Reading a designed interface on a zinc finger domain, one substitution at a time

The chain of this target ends in a tryptophan, a broad aromatic side chain that can offer a binder a greasy surface at the very edge of a protein. The target is a zinc finger DksA/TraR C4-type domain-containing protein from Acidimicrobiia, and its family is named for the four cysteines that hold a zinc ion. The site considered here combines that chain end with parts of several helices and a short loop.

Target sequence: MSALTVAKHRSNLEKLRAETEEGITALEVSYDELDPEEVASDVGAGEDEGGSEGDLTRFERDRIRARIGEERAFLELIDAAMERTKTKKWKNCTRCGEPIGDARLEALPATDLCVTCKANRGAW

The binder is a small helical protein of 64 residues.

Starting design: MKKLSLKEIIELLEQEKFKELKEIFEEKGKIRSFYRVIYFIQENWDEVKDKYIDFDDLIDKFDN

The two are predicted to dock like this:
Amino acid sequence: MSALTVAKHRSNLEKLRAETEEGITALEVSYDELDPEEVASDVGAGEDEGGSEGDLTRFERDRIRARIGEERAFLELIDAAMERTKTKKWKNCTRCGEPIGDARLEALPATDLCVTCKANRGAW
Amino acid sequence: MKKLSLKEIIELLEQEKFKELKEIFEEKGKIRSFYRVIYFIQENWDEVKDKYIDFDDLIDKFDN
């Protein structure tokens, strides 16, 4: 049971980033498989039967795009956490200054808030 | 089918019961998505708590 070092923490962040990028790549492949240019040229003549194929494709693309956006926002948090490792306060809550806690940082490497401040965030 | 509420997930997170949380994610085959799911719930709680029926409904949008 050793204390979390900055080197271990950076390694954890790098792994998390790589996993997140891998997931984004898979989502981008799925998005490209529903390419609107190909689908649009198929339905450009207005041949949709109740819009089932064209409407479902557009809906699914929108869902994947939203998921990609969420994952990219998570990458931004990971990168911000990497920047914080360059300071002496990388274990400290950015809101209240108290320690985040090694267990919390190991479980959620990108967090910048202690559990108390994170729980209160929705009240603001 | 077992139904965990999102509130139960948040309570475990607020108690910092990370081992229990990871066991739940392993049972559902979503351990690779653990960090992303927890982040999503925390950052979007006001929206998420009303948008999804339960935890299973939410995690279906995340692959492994």

Nothing here was measured in a laboratory: the structures were modelled, and each effect was judged by how a structure prediction model scored the interface.

In the starting model, helix 3 of the binder supplied most of the contacts. Its Tyr35 lay against the target's Leu16, Ala107 and Pro109, its Arg36 formed a salt bridge with the target's Glu71, and its Glu43 formed another with the target's Lys118. From helix 2, the binder's Phe18 covered the target's Ala103, Arg104, Ala107 and Leu108. Each variant below was compared with the current lead, meaning the best design up to that point.

The first variant carried Tyr39 to His, in the middle of helix 3. The tyrosine had rested on the target's Phe74 and Leu77. The substitution was favored by the calculation, and His39 was carried forward. The histidine kept both contacts, while the binder's Tyr35 gained contacts with Leu108 and Ala110 and a hydrogen bond to the backbone of Thr111. The smaller ring may have helped by letting Tyr35 settle better.

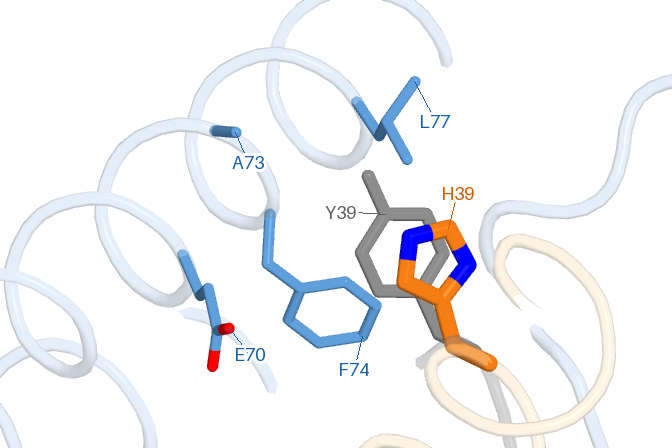
Tyr39 to His, with the old side chain in gray, the new one in orange and the target's Glu70, Ala73, Phe74 and Leu77 in blue. Only one of the repeated predictions is pictured each time, with dashes for its possible hydrogen bonds; a bond that most other predictions lack is treated as absent in the text.

The next variant combined Phe34 to Met, in helix 3, with Lys61 to Glu, in helix 4. Phe34 had made only slight contact with the target's Ala107 and Leu108, and the backbone of Lys61 had formed a hydrogen bond to the target's Arg67. The pair scored far below the current lead and was dropped. The model gave no reliable placement for either new residue, so the contacts cannot explain the loss or divide it between the two.

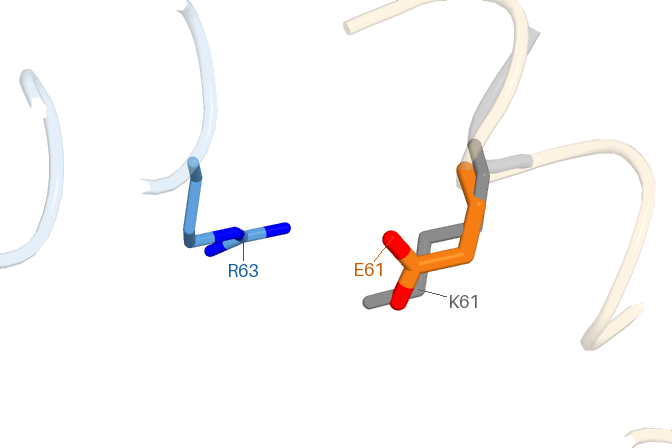
Lys61 to Glu, laid onto the earlier design's pose, with the target's Arg63.

Glu43 to Asp came next, near the end of helix 3, where the glutamate had paired with the target's Lys118. The calculation disfavored it, and Glu43 stayed. The aspartate still formed the salt bridge, but Tyr35 lost its contact with Ala110 and its hydrogen bond to the backbone of Thr111. Aspartate is one carbon shorter, which may have made the same pairing less comfortable.

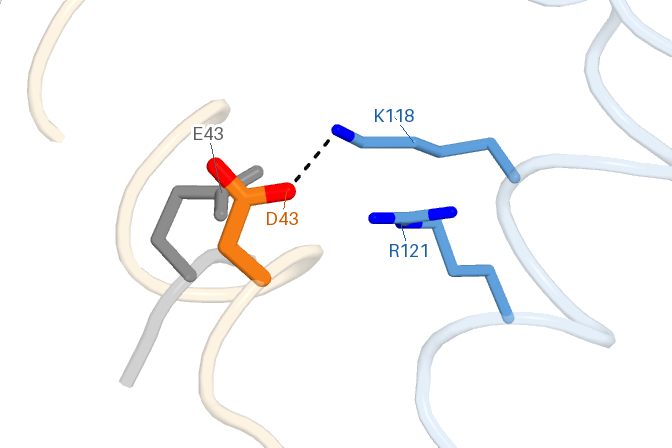
Glu43 to Asp, with the target's Lys118 and Arg121.

Another double variant joined Lys7 to Gln, in helix 1, with Tyr35 to Trp, in helix 3. Lys7 had no steady contact with the target. Tyr35 had touched Leu16, Phe74, Leu108, Pro109 and Ala110, and its side chain had hydrogen-bonded to the backbone of Ala110 and Thr111. The result was a predicted loss, and neither substitution was kept. Trp35 held all of those packing contacts and added Leu77, but the hydrogen bonds were gone. Their absence may have mattered, though the pairing leaves the cause open.

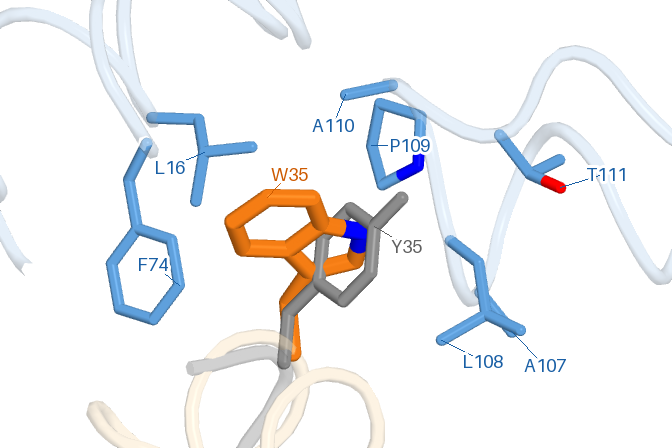
Tyr35 to Trp, with the target's Leu16, Phe74, Ala107, Leu108, Pro109, Ala110 and Thr111.

Gln42 to Glu altered a helix 3 residue that had lain against the target's Lys118. This variant scored above the current lead, and Glu42 was carried forward. The new side chain formed a salt bridge with the target's Arg104 and touched both Lys118 and Trp124. A negative charge plausibly suits a spot with two positive residues close by.

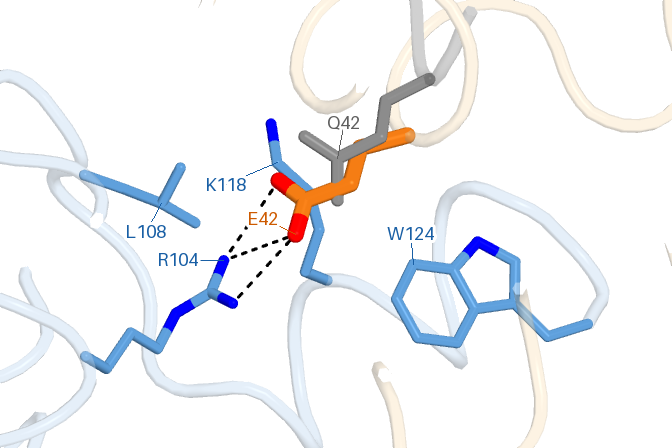
Gln42 to Glu, with the target's Arg104, Leu108, Lys118 and Trp124.

Arg36 to Phe replaced a helix 3 arginine that had done three jobs: a hydrogen bond to the target's Thr20, a salt bridge with Glu71, and packing on Phe74. It brought a large predicted loss, so Arg36 stayed. Phe36 still packed on Glu71 and Phe74, but it could form neither polar bond. An uncharged ring probably left Glu71 without its partner.

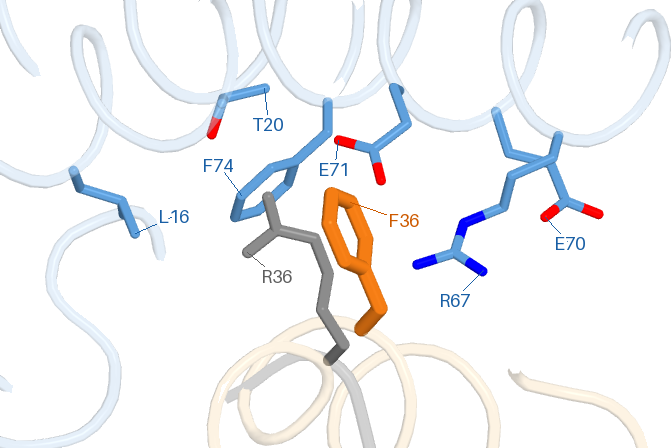
Arg36 to Phe, with the target's Leu16, Thr20, Arg67, Glu70, Glu71 and Phe74.

Lys7 to Gln returned in the next variant, this time with Glu11 to Asp. Both positions are in helix 1, and neither old residue had a steady contact with the target. The calculation favored the pair, and Gln7 and Asp11 were both carried forward. The new residues did not touch the target either, so the contacts offer no explanation, and the gain belongs to the pair as a whole.

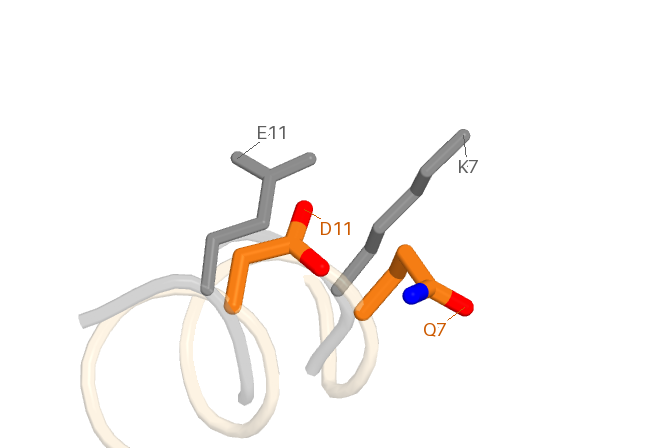
Lys7 to Gln and Glu11 to Asp, with no target residue close enough to be drawn.

Arg36 to Trp tested a larger aromatic at the arginine position, where the old side chain still bonded to Thr20 and Glu71 and packed on Phe74. This was a predicted loss, and the arginine remained. Trp36 packed on Thr20 and Phe74 but had no salt bridge with Glu71. As with phenylalanine, the missing positive charge is the likeliest cause.

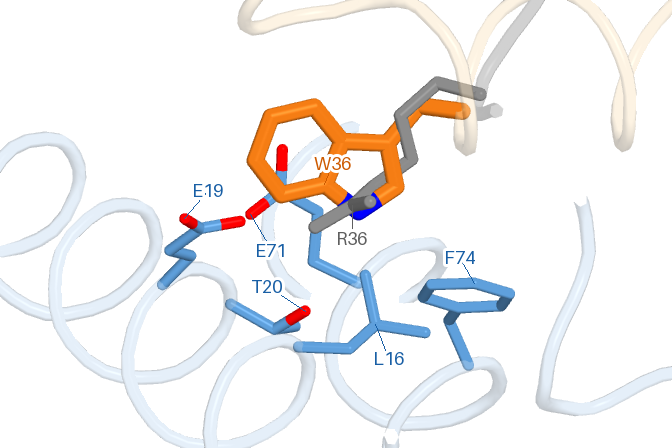
Arg36 to Trp, with the target's Leu16, Glu19, Thr20, Glu71 and Phe74.

Glu43 to Leu put a greasy side chain where glutamate had formed its salt bridge with the target's Lys118. The variant fell far below the current lead and was set aside. Leu43 packed on Phe74 and Leu77, while Tyr35 lost its contacts with Phe74 and Leu108. The new hydrophobic contacts probably did not repay the lost charge pairing.

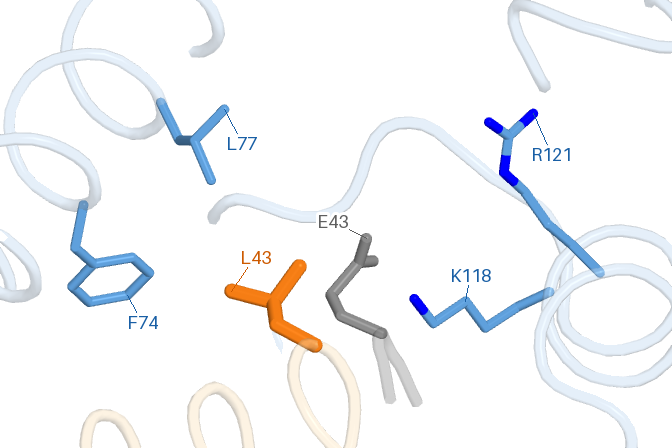
Glu43 to Leu, with the target's Phe74, Leu77, Lys118 and Arg121.

Trp45 to Arg changed the far end of helix 3, where the tryptophan had lain against the target's Trp124. The calculation strongly disfavored it, and Trp45 was retained. Arg45 touched Ala119 instead, and the binder's Ile10, Leu13 and Glu14 all lost their contacts with Trp124. Removing the aromatic partner seems to have undone the whole cluster around the target's last residue.

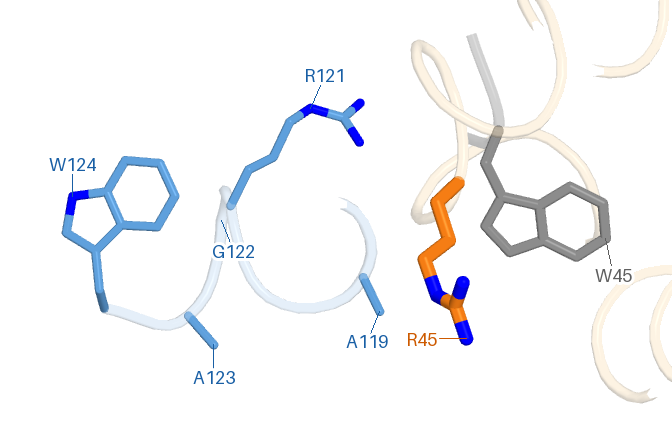
Trp45 to Arg, with the target's Ala119, Arg121, Gly122, Ala123 and Trp124.

Glu16 to Val was made in the loop between helices 1 and 2, where the glutamate had packed on the target's Val115. It produced a large predicted loss, and Glu16 stayed. A valine beside a valine might look like a natural match, yet the model could not place it reliably. The contacts do not say why.

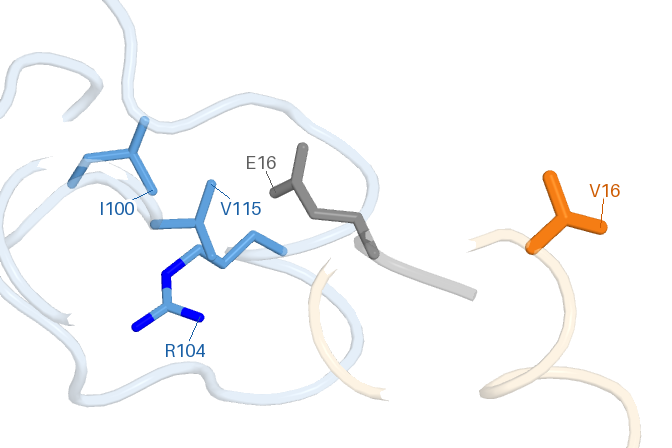
Glu16 to Val, laid onto the earlier design's pose, with the target's Ile100, Arg104 and Val115.

Tyr35 to Trp was then tried by itself. The tyrosine now packed on Leu16, Phe74, Leu108, Pro109 and Ala110 and hydrogen-bonded to the backbone of Leu108, Ala110 and Thr111. The variant scored level with the current lead, so Tyr35 was kept. Trp35 lost the hydrogen bonds and the Pro109 contact but reached Ile78. In this background, its larger hydrophobic surface may have roughly offset the lost polar bonds.

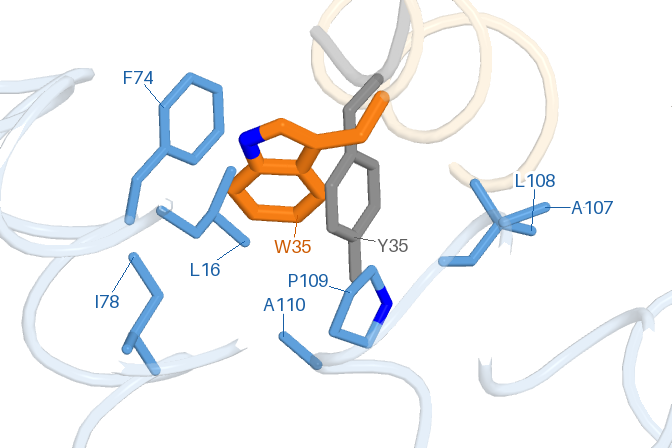
Tyr35 to Trp, with the target's Leu16, Phe74, Ile78, Ala107, Leu108, Pro109 and Ala110.

Glu14 to Trp altered a helix 1 residue that had packed on the target's Trp124. It scored below the current lead, and Glu14 stayed. Trp14 turned up against Val115 and Ala119 rather than Trp124. Its bulk may have fitted poorly in a space that had held a slimmer side chain.

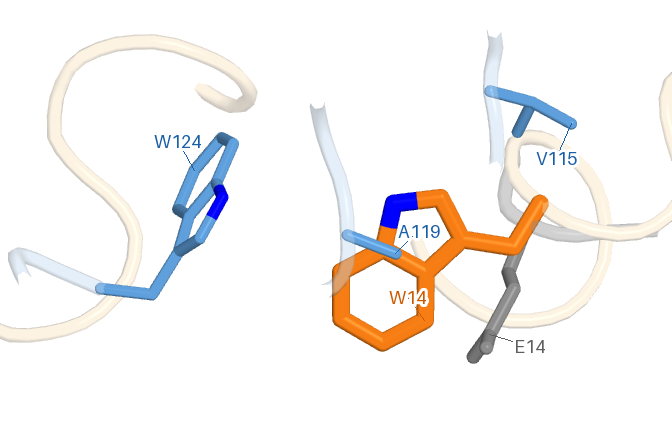
Glu14 to Trp, with the target's Val115, Ala119 and Trp124.

Glu16 to Gln and His39 to Arg were tested together. Glu16, in the loop, had touched Val115, and His39, in helix 3, had touched Phe74. The pair was disfavored by the calculation, and neither was kept. Gln16 still packed on Val115, and Arg39 gained a salt bridge with Glu71, but Tyr35 lost its hydrogen bonds to the backbone of Leu108 and Thr111. That disturbance may have outweighed the new salt bridge, though the two substitutions cannot be separated.

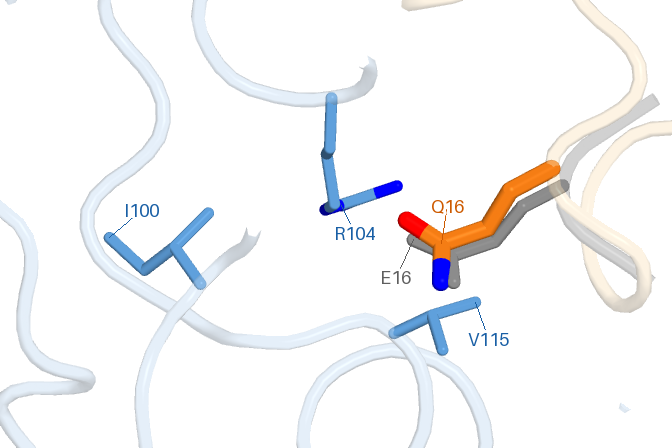
Glu16 to Gln, with the target's Ile100, Arg104 and Val115.

Glu14 to Asp kept the negative charge at the helix 1 position that packed on Trp124, but on a shorter side chain. A large predicted loss followed, and Glu14 was retained. The binder shifted on the target: Asp14 formed a salt bridge with Arg121, while Ile10 and Leu13 lost Trp124. The shorter side chain may have been unable to keep its place beside the tryptophan.

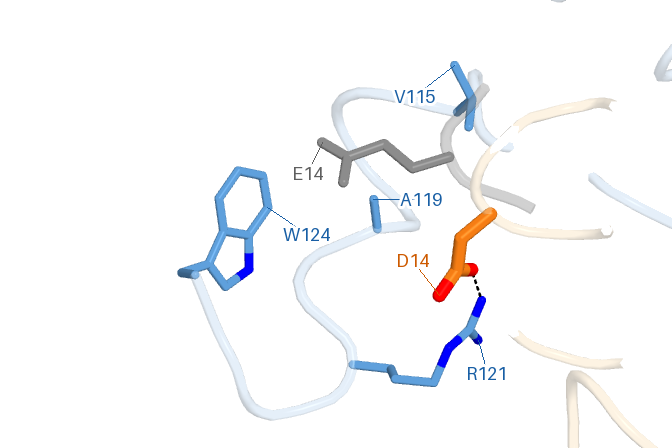
Glu14 to Asp, with the target's Val115, Ala119, Arg121 and Trp124.

Phe18 to Leu changed the helix 2 residue that packed on the target's Ala103, Arg104 and Ala107. The variant scored far below the current lead, and Phe18 stayed. Leu18 still reached Arg104 and Ala107 but not Ala103. Leucine is smaller and lacks an aromatic ring, so it probably covered this patch less fully.

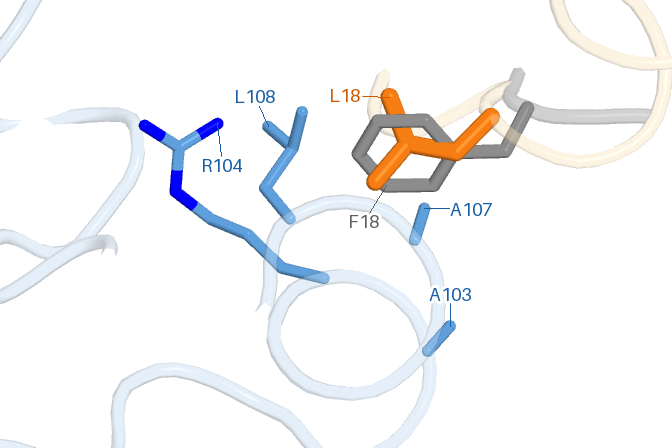
Phe18 to Leu, with the target's Ala103, Arg104, Ala107 and Leu108.

Ile10 to Lys, in helix 1, was paired with Phe18 to Tyr, in helix 2. Ile10 had packed on Trp124, and Phe18 on Ala103, Arg104 and Ala107. The score was practically unchanged, so neither was adopted. Lys10 still lay on Trp124, and Tyr18 kept every contact of the phenylalanine while adding a hydrogen bond to Arg104. Retained packing probably explains the small effect, although opposing effects could also have cancelled.

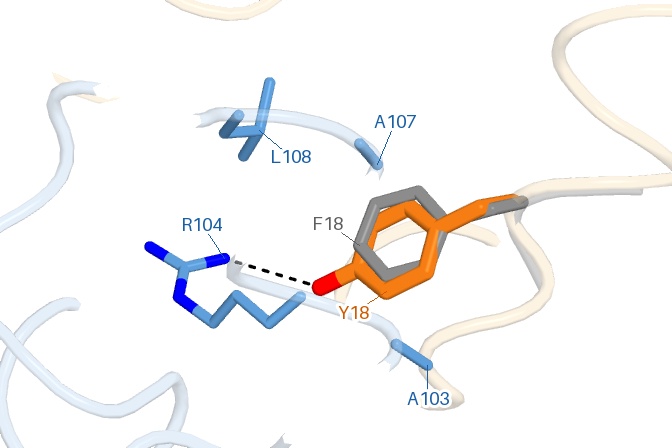
Phe18 to Tyr, with the target's Ala103, Arg104, Ala107 and Leu108.

Glu14 to Ala, in helix 1, was combined with Arg36 to Glu, in helix 3. Glu14 had packed on Trp124, and Arg36 had bonded to Thr20 and Glu71 and packed on Phe74. The two together gave a predicted loss and were dropped. Ala14 still touched Trp124, whereas Glu36 placed a negative charge near the target's own Glu71. Repulsion there is a likely contributor, but the share due to Ala14 is unknown.

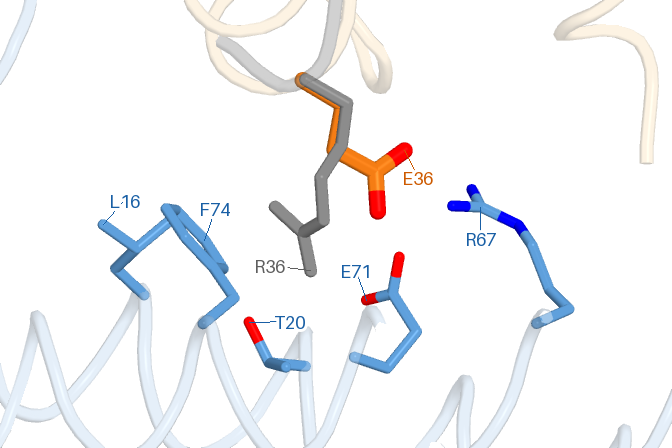
Arg36 to Glu, with the target's Leu16, Thr20, Arg67, Glu71 and Phe74.

Glu42 to Arg reversed the charge at the helix 3 position that paired with Arg104 and packed on Lys118 and Trp124. The calculation disfavored it by a wide margin, and Glu42 stayed. The model found no dependable position for the new side chain. A positive charge facing Arg104 and Lys118 would be expected to be repelled.

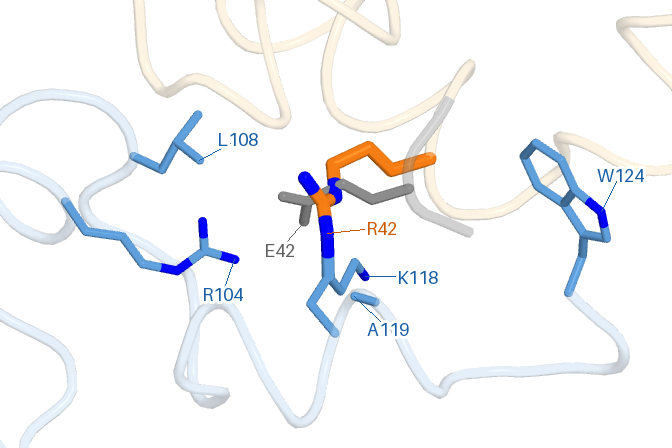
Glu42 to Arg, with the target's Arg104, Leu108, Lys118, Ala119 and Trp124.

The overall best was therefore the starting design with four substitutions: Lys7 to Gln, Glu11 to Asp, Tyr39 to His and Gln42 to Glu. It scored far above the start, with a confidently modelled interface. Whether it binds in reality is unknown.

Best design: MKKLSLQEIIDLLEQEKFKELKEIFEEKGKIRSFYRVIHFIEENWDEVKDKYIDFDDLIDKFDN

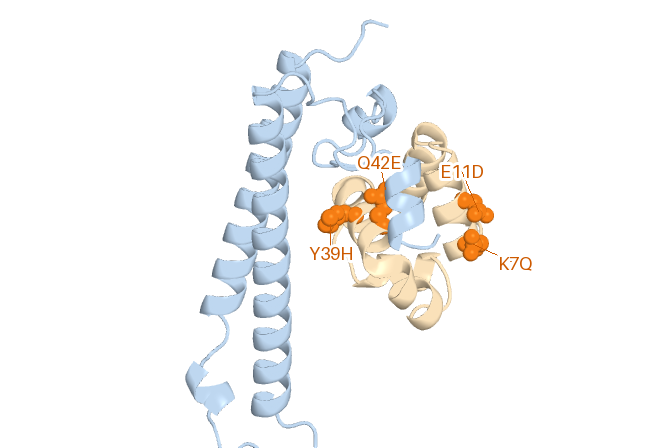
The whole complex, with the target in pale blue, the binder in pale orange and the side chains that differ from the start as orange spheres.

What the predictions favor for this target is a helix that places charges and aromatic rings precisely. At binder position 36, they favor arginine, which can answer Glu71 and Thr20 while lying on Phe74; aromatic rings scored lower there, as did glutamate in a paired variant. At position 42, they favor glutamate facing Arg104 and Lys118, and a positive charge is to be avoided. At position 43, they favor glutamate for Lys118, with aspartate a poorer choice and leucine a much poorer one.

Aromatic side chains carry much of the rest. Trp45 anchors the group around Trp124, and position 18 wants a ring over Ala103, Arg104 and Ala107: leucine cost a great deal, while tyrosine was tolerated alongside a change at position 10. At position 35, tyrosine combines packing with hydrogen bonds to the loop backbone. Tryptophan matched it when tried alone in a later lead but not when paired with another substitution in an earlier one.

Position 39 favored histidine over tyrosine, and arginine there remains unresolved because it was tested only in a pair. Glutamate is the safest choice at position 14, where both tryptophan and aspartate scored lower, and at position 16, where valine did much worse. Finally, the paired change at positions 7 and 11 is a reminder that a predicted gain can arise away from the interface, for reasons the contacts do not reveal.